Changing a minibinder against a Bacteroidales anti-sigma factor antagonist

We begin with a helical minibinder of 79 residues that the calculation cannot place with any certainty on its target, an anti-sigma factor antagonist from Bacteroidales. Every structure and outcome here is a computer prediction, with nothing measured at the bench.

Here is the target: MNINVTNTPDLLTIALAGRLDTATSPDFDNQVAQYLTPANVKDIVIDCSELEYISSAGLRSLIIVLKAAKGAGHTVRLTGVKEQIRTVLDMTGISSLFK

And here is the starting design: SKEELIEILREIRDVAKQEGVDPDEVERLLQKLAKLAEKNPEYKQLMDQFIVIIEVFVEDGDYEQAIKVLEKWIEFLEN

Step 1. We start with F50G/V69Y, in the binder's third and fourth helices, where neither residue has a known partner. The pair is disfavored by the calculation, and we keep the starting design. There is still no reliable pose to explain why, though glycine may destabilize the helix.

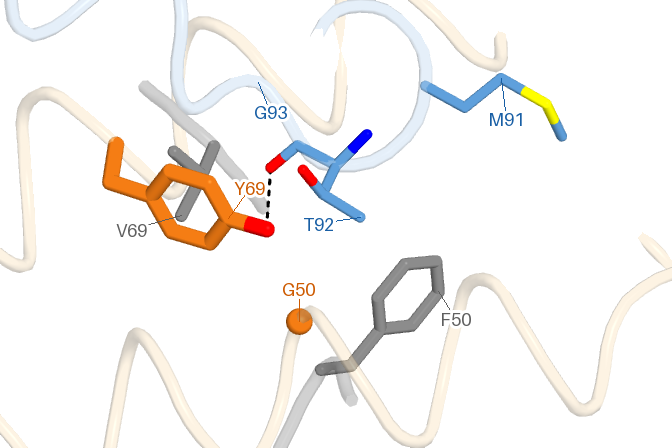
F50G/V69Y near target M91, T92 and G93, with old side chains in gray, new ones in orange and target residues in blue. Only one of the repeated predictions is pictured each time, with dashes for its possible hydrogen bonds; the text follows the consensus of the predictions, so the two can differ.

Step 2. Next comes V52T/Q65E/K68G, in the same two helices, again with no contacts to go on. Predicted binding hardly moves. The binder remains unplaced, and the changes are dropped.

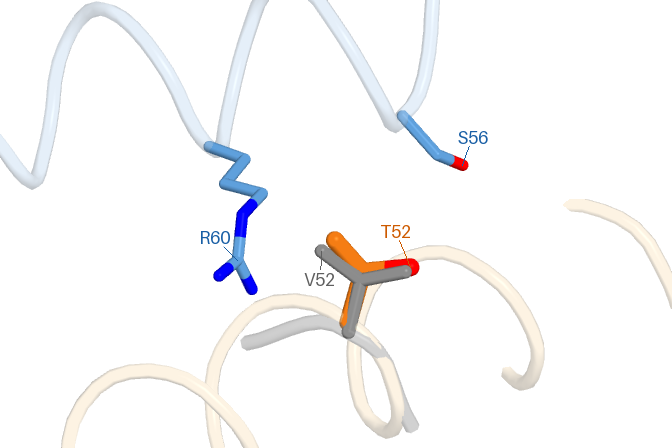
V52T beside target S56 and R60.

Step 3. Now take F50H/I53V, which replaces two hydrophobic residues in helix 3 of the unplaced starting design. This is predicted to strengthen binding and becomes the best design so far. A pose emerges: H50 lies against target M91 and T92 and hydrogen-bonds to the M91 backbone, while V53 nestles among target I63, T92 and I94. A polar ring may suit the exposed backbone, and a compact side chain the hydrophobic patch, but we cannot divide the credit.

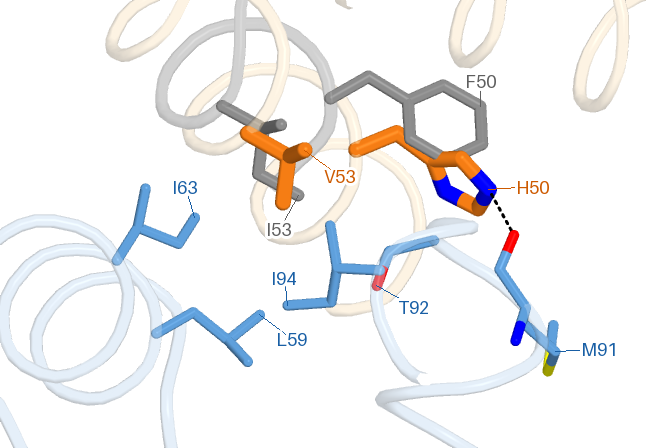
F50H/I53V with target L59, I63, M91, T92 and I94.

Step 4. D48S/D62S removes two negative charges. D48 in helix 3 grazes target S56, and the loop residue D62 has no lasting partner. The calculation strongly disfavors the pair, so both aspartates stay. The pose becomes uncertain, which such sparse contacts do not explain.

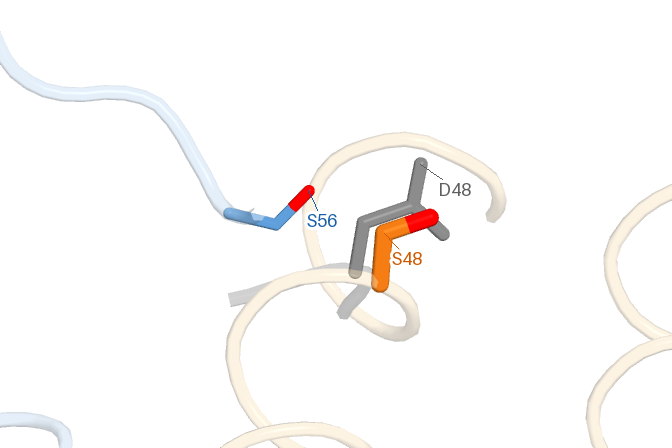
D48S next to target S56.

Step 5. With F57Y/D60R we are in helix 3, where F57 rests on target I63 and D60 forms a salt bridge with target K67. Predicted binding weakens sharply, and we discard the variant. It has no dependable pose. Arginine may repel that lysine, and tyrosine's hydroxyl may sit poorly on a hydrophobic surface.

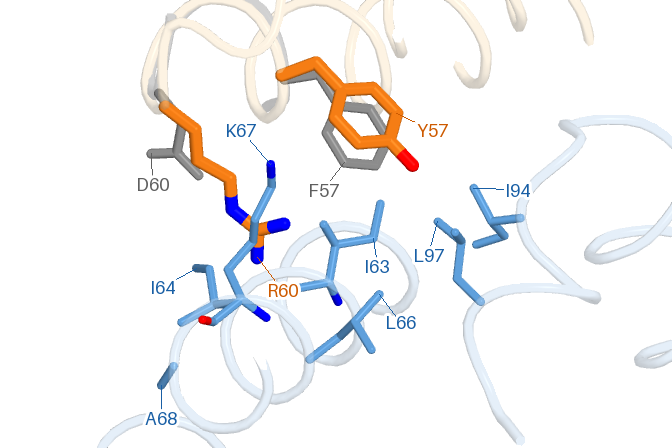
F57Y/D60R laid onto the earlier design's pose, with target I63, I64, L66, K67, A68, I94 and L97.

Step 6. E55D/K72R preserves both charges. E55 in helix 3 pairs with target R60, while K72 in helix 4 brushes target D90, M91 and G93. The calculation is indifferent, and neither change is kept. D55 retains the salt bridge and R72 hydrogen-bonds to the backbone of target D90, but binder F57 leaves target I63. Perhaps gain and loss cancel.

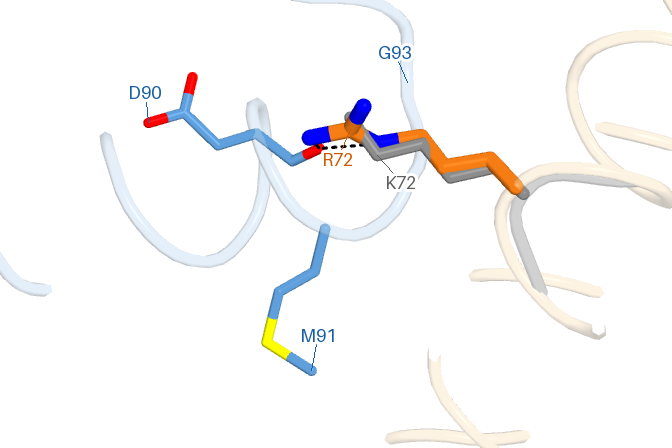
K72R near target D90, M91 and G93.

Step 7. Consider H50L/D62E/K72I. H50 bonds to the backbone of target M91, D62 has no regular contact, and K72 only skims the target. This set is heavily disfavored by the calculation and set aside. The binder loses its defined position. Leucine cannot make histidine's hydrogen bond, which may matter, although the other changes could contribute.

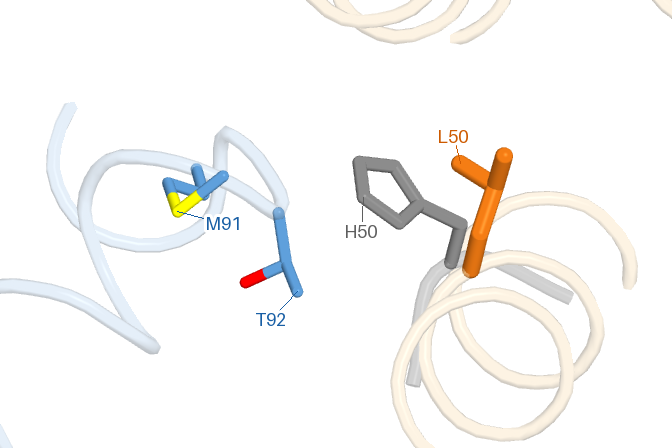
H50L beside target M91 and T92.

Step 8. In L46F/E55A, both in helix 3, the leucine sits against target M91 and the glutamate pairs with target R60. The changes are predicted to weaken binding, so we leave them behind. No clear pose survives. Alanine cannot form the salt bridge, and phenylalanine may crowd the methionine.

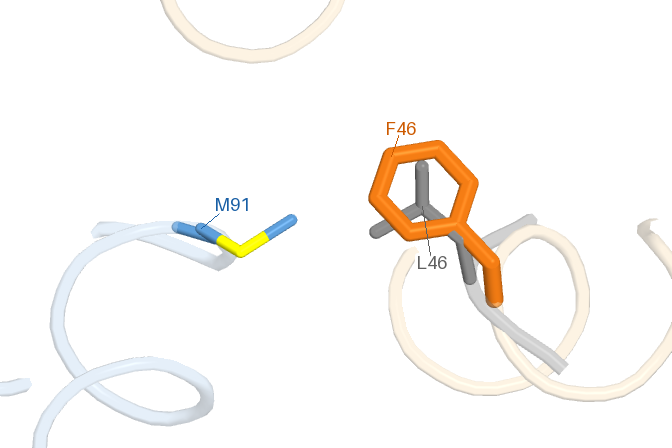
L46F next to target M91.

Step 9. Q49Y is a single change in helix 3, where the glutamine touches target L59 and V88. It is predicted to strengthen binding greatly, and we carry it forward. Y49 hydrogen-bonds to the backbone of target I54 and contacts target S55, S56, L59, V88 and M91. Elsewhere, binder V53 reaches target L59, binder K72 settles against target G93, and the backbone of binder V56 bonds to target K67. Here the credit is clear. The likely reason is that the ring fills a partly hydrophobic hollow while its hydroxyl finds backbone at the rim.

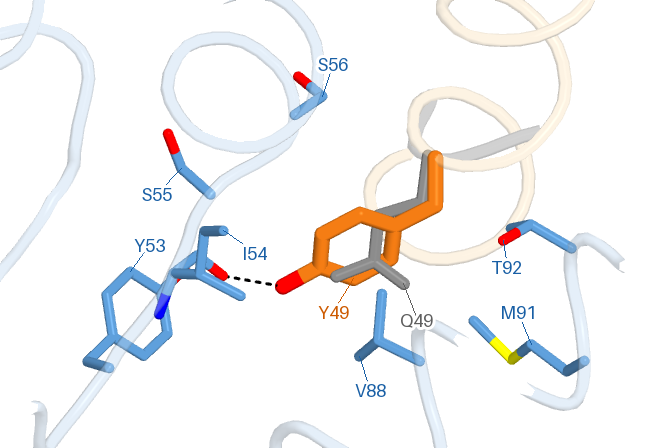
Q49Y among target Y53, I54, S55, S56, V88, M91 and T92.

Step 10. H50R/V52T replaces the histidine bonded to target M91 and a valine lying against target S56 and R60. The calculation favors the pair, making this the best design so far. R50 touches target M91 without the hydrogen bond, T52 keeps valine's partners, and binder F57 gains target I94. So that bond appears dispensable here. Threonine may better suit its polar neighbors, though neither change is tested alone.

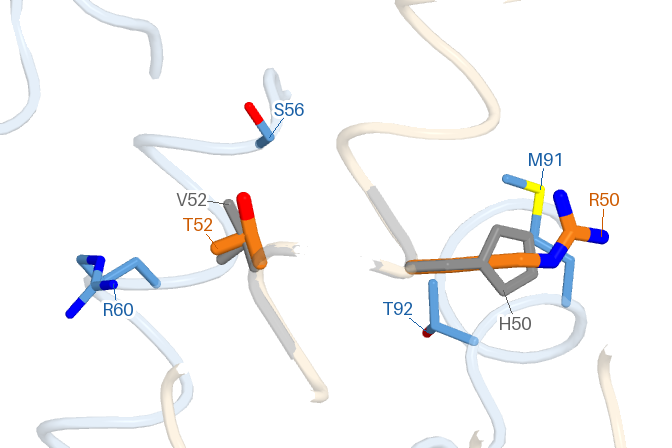
H50R/V52T with target S56, R60, M91 and T92.

Step 11. What about V53F/E59R, both in helix 3? V53 is surrounded by target L59, I63, T92 and I94, and E59 forms a salt bridge with target R60. Binding is predicted to be far weaker, and both changes are rejected. The calculation can no longer place the binder. Phenylalanine is probably too large for the space, and the new arginine would face a like charge.

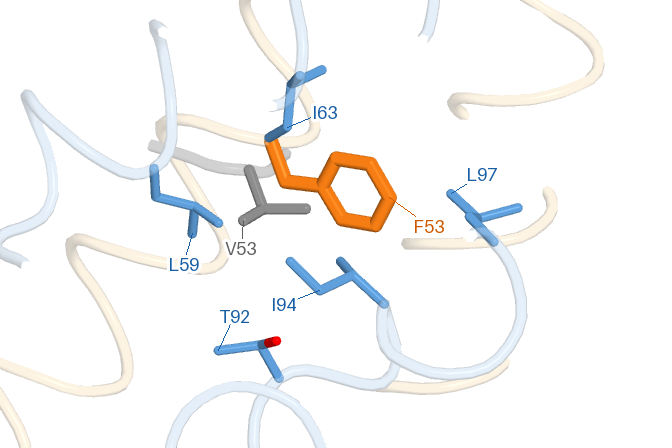
V53F among target L59, I63, T92, I94 and L97.

Step 12. In D48A/K72P, the aspartate is just within reach of target S56, and the lysine lies on target M91 and G93. The pair is strongly disfavored by the calculation and goes no further. A48 still grazes the serine, but P72 holds no steady contact. Proline lacks a backbone amide hydrogen and may well distort helix 4.

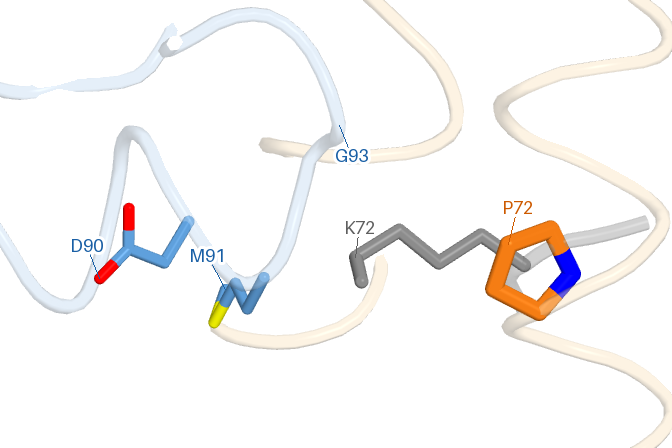
K72P near target D90, M91 and G93.

Step 13. D60S/W73Y changes the aspartate paired with target K67 and a helix 4 tryptophan with no consistent partner. Predicted binding strengthens, and we keep both. S60 still touches the lysine, without the salt bridge, while Y73 rests on target T92 and hydrogen-bonds to its backbone. Binder Y49 and R50 shift their packing from target M91 to T92, R50 bonds to the M91 backbone, and binder Q45 loses a hydrogen bond to target Y53. The new backbone bonds plausibly outweigh the losses.

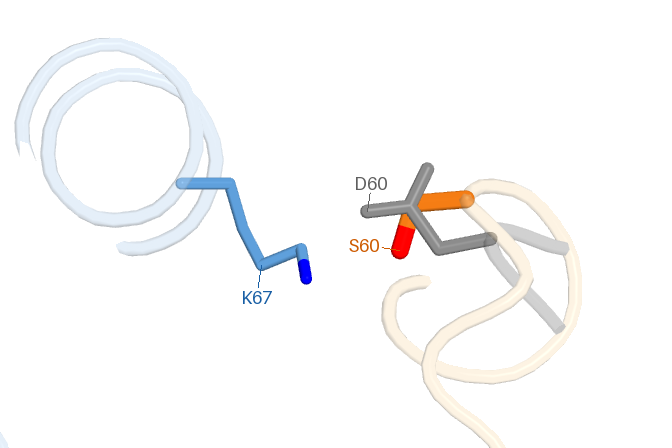
D60S beside target K67.

Step 14. E59D/Y73E shortens a partner of target R60 and replaces the tyrosine on target T92. The calculation disfavors this by a wide margin, so the best design so far stands. D59 scarcely reaches the arginine, and E73 finds no lasting partner. Binder K72 also loses a bond to the backbone of target G93, and binder F76 comes off target M91. Both new side chains may simply be too short.

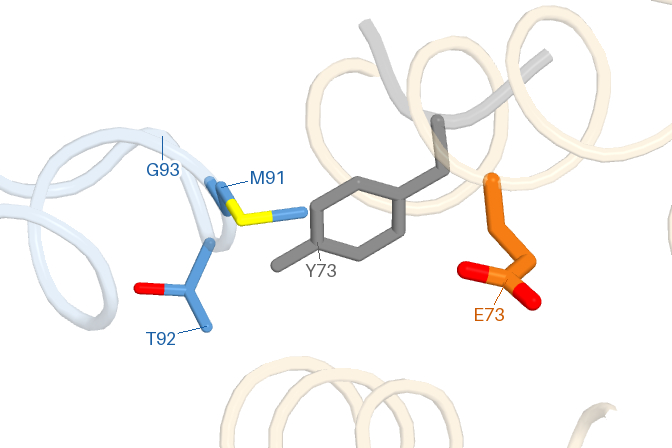
Y73E with target M91, T92 and G93.

Step 15. E38Q neutralizes a helix 2 residue that has no stable contact with the target. Predicted binding is essentially unchanged, and we retain E38. The glutamine finds no partner either, presumably because it lies away from the interface.

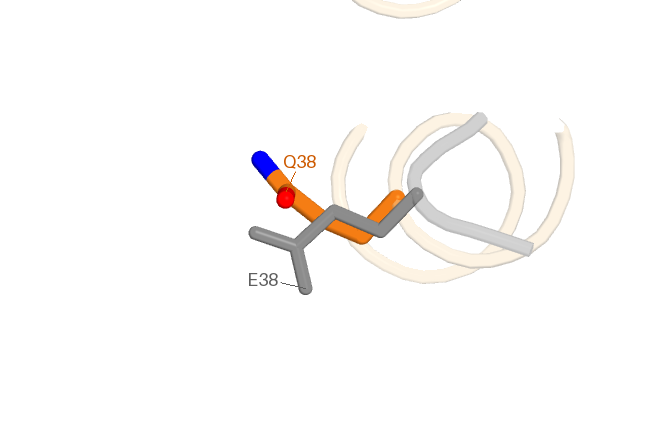
E38Q, with no target residue close enough to draw.

Step 16. L5Y/P23K/K72F spans helices 1, 2 and 4. L5 and P23 have no regular target partners, while K72 touches target G93 and bonds to its backbone. The set is favored by the calculation, and all three are kept. F72 lies against target T92 and G93, whereas Y5 and K23 stay off the interface. A flat ring may fit well over glycine, though the other changes could help through the binder's own fold.

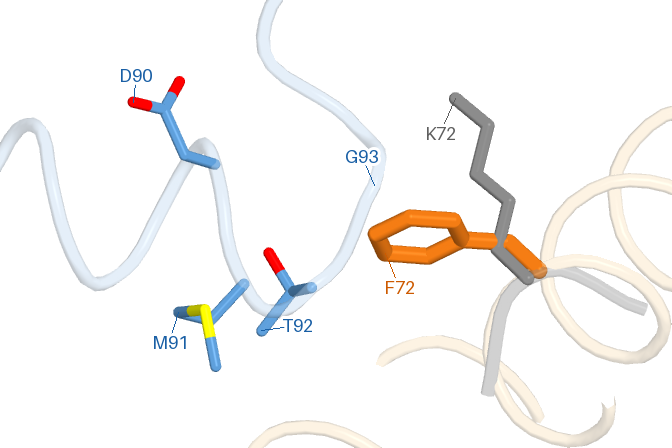
K72F with target D90, M91, T92 and G93.

Step 17. E59Q/Y73I replaces the glutamate paired with target R60 and the tyrosine bonded to target T92. This is predicted to weaken binding, and we drop it. Q59 loses hold of the target, and I73 only brushes target M91 and T92. Binder V53 gains target I94 and binder S60 bonds to target K67, but binder Y49 and F57 lose target T92 and I94, respectively. The missing salt bridge and backbone bond are the likely costs.

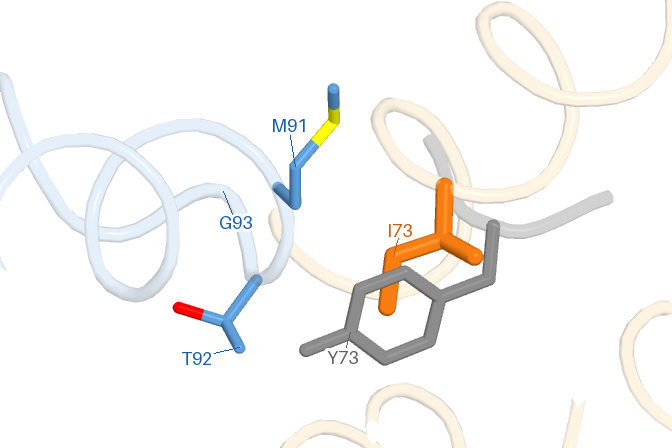
Y73I near target M91, T92 and G93.

The best design overall comes from step 16 and carries L5Y/P23K/Q49Y/F50R/V52T/I53V/D60S/K72F/W73Y relative to the start. Its interface is confidently modelled, and its predicted binding is far stronger.

Here is its sequence: SKEEYIEILREIRDVAKQEGVDKDEVERLLQKLAKLAEKNPEYKQLMDYRITVIEVFVESGDYEQAIKVLEFYIEFLEN

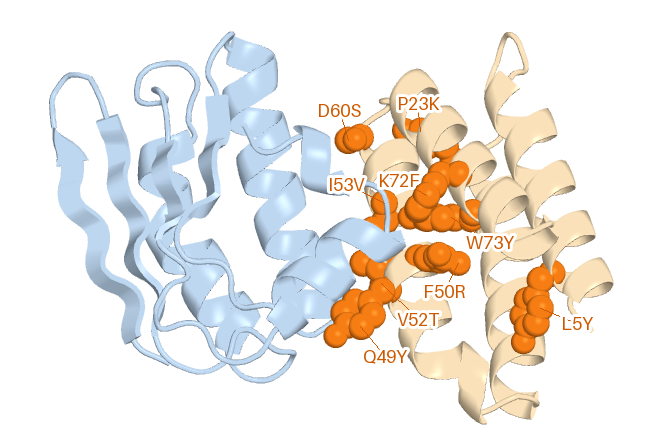
The whole final complex, with the target in pale blue, the binder in pale orange and side chains that differ from the start as orange spheres.

So what does this target want? The predictions favor an interface carried by binder helices 3 and 4. The clearest preference is tyrosine at binder position 49, reaching the backbone of target I54. The others are inferred from combined changes: a compact hydrophobic residue at 53 and phenylalanine at 57 for the patch around target I63, and glutamates at 55 and 59 for target R60, with aspartate tolerated at 55.

Along target M91 to G93, the predictions favor a binder with leucine at 46, histidine or arginine at 50, phenylalanine at 72 and tyrosine at 73. Serine is accepted at binder position 60, with binder D62 pairing with target K67 in the final model. They disfavor binders with bulk at 46 or 53, positive charge at 59 or 60, glycine at 50 or proline at 72, and those that give up a salt bridge to target R60 or the tyrosine at 73.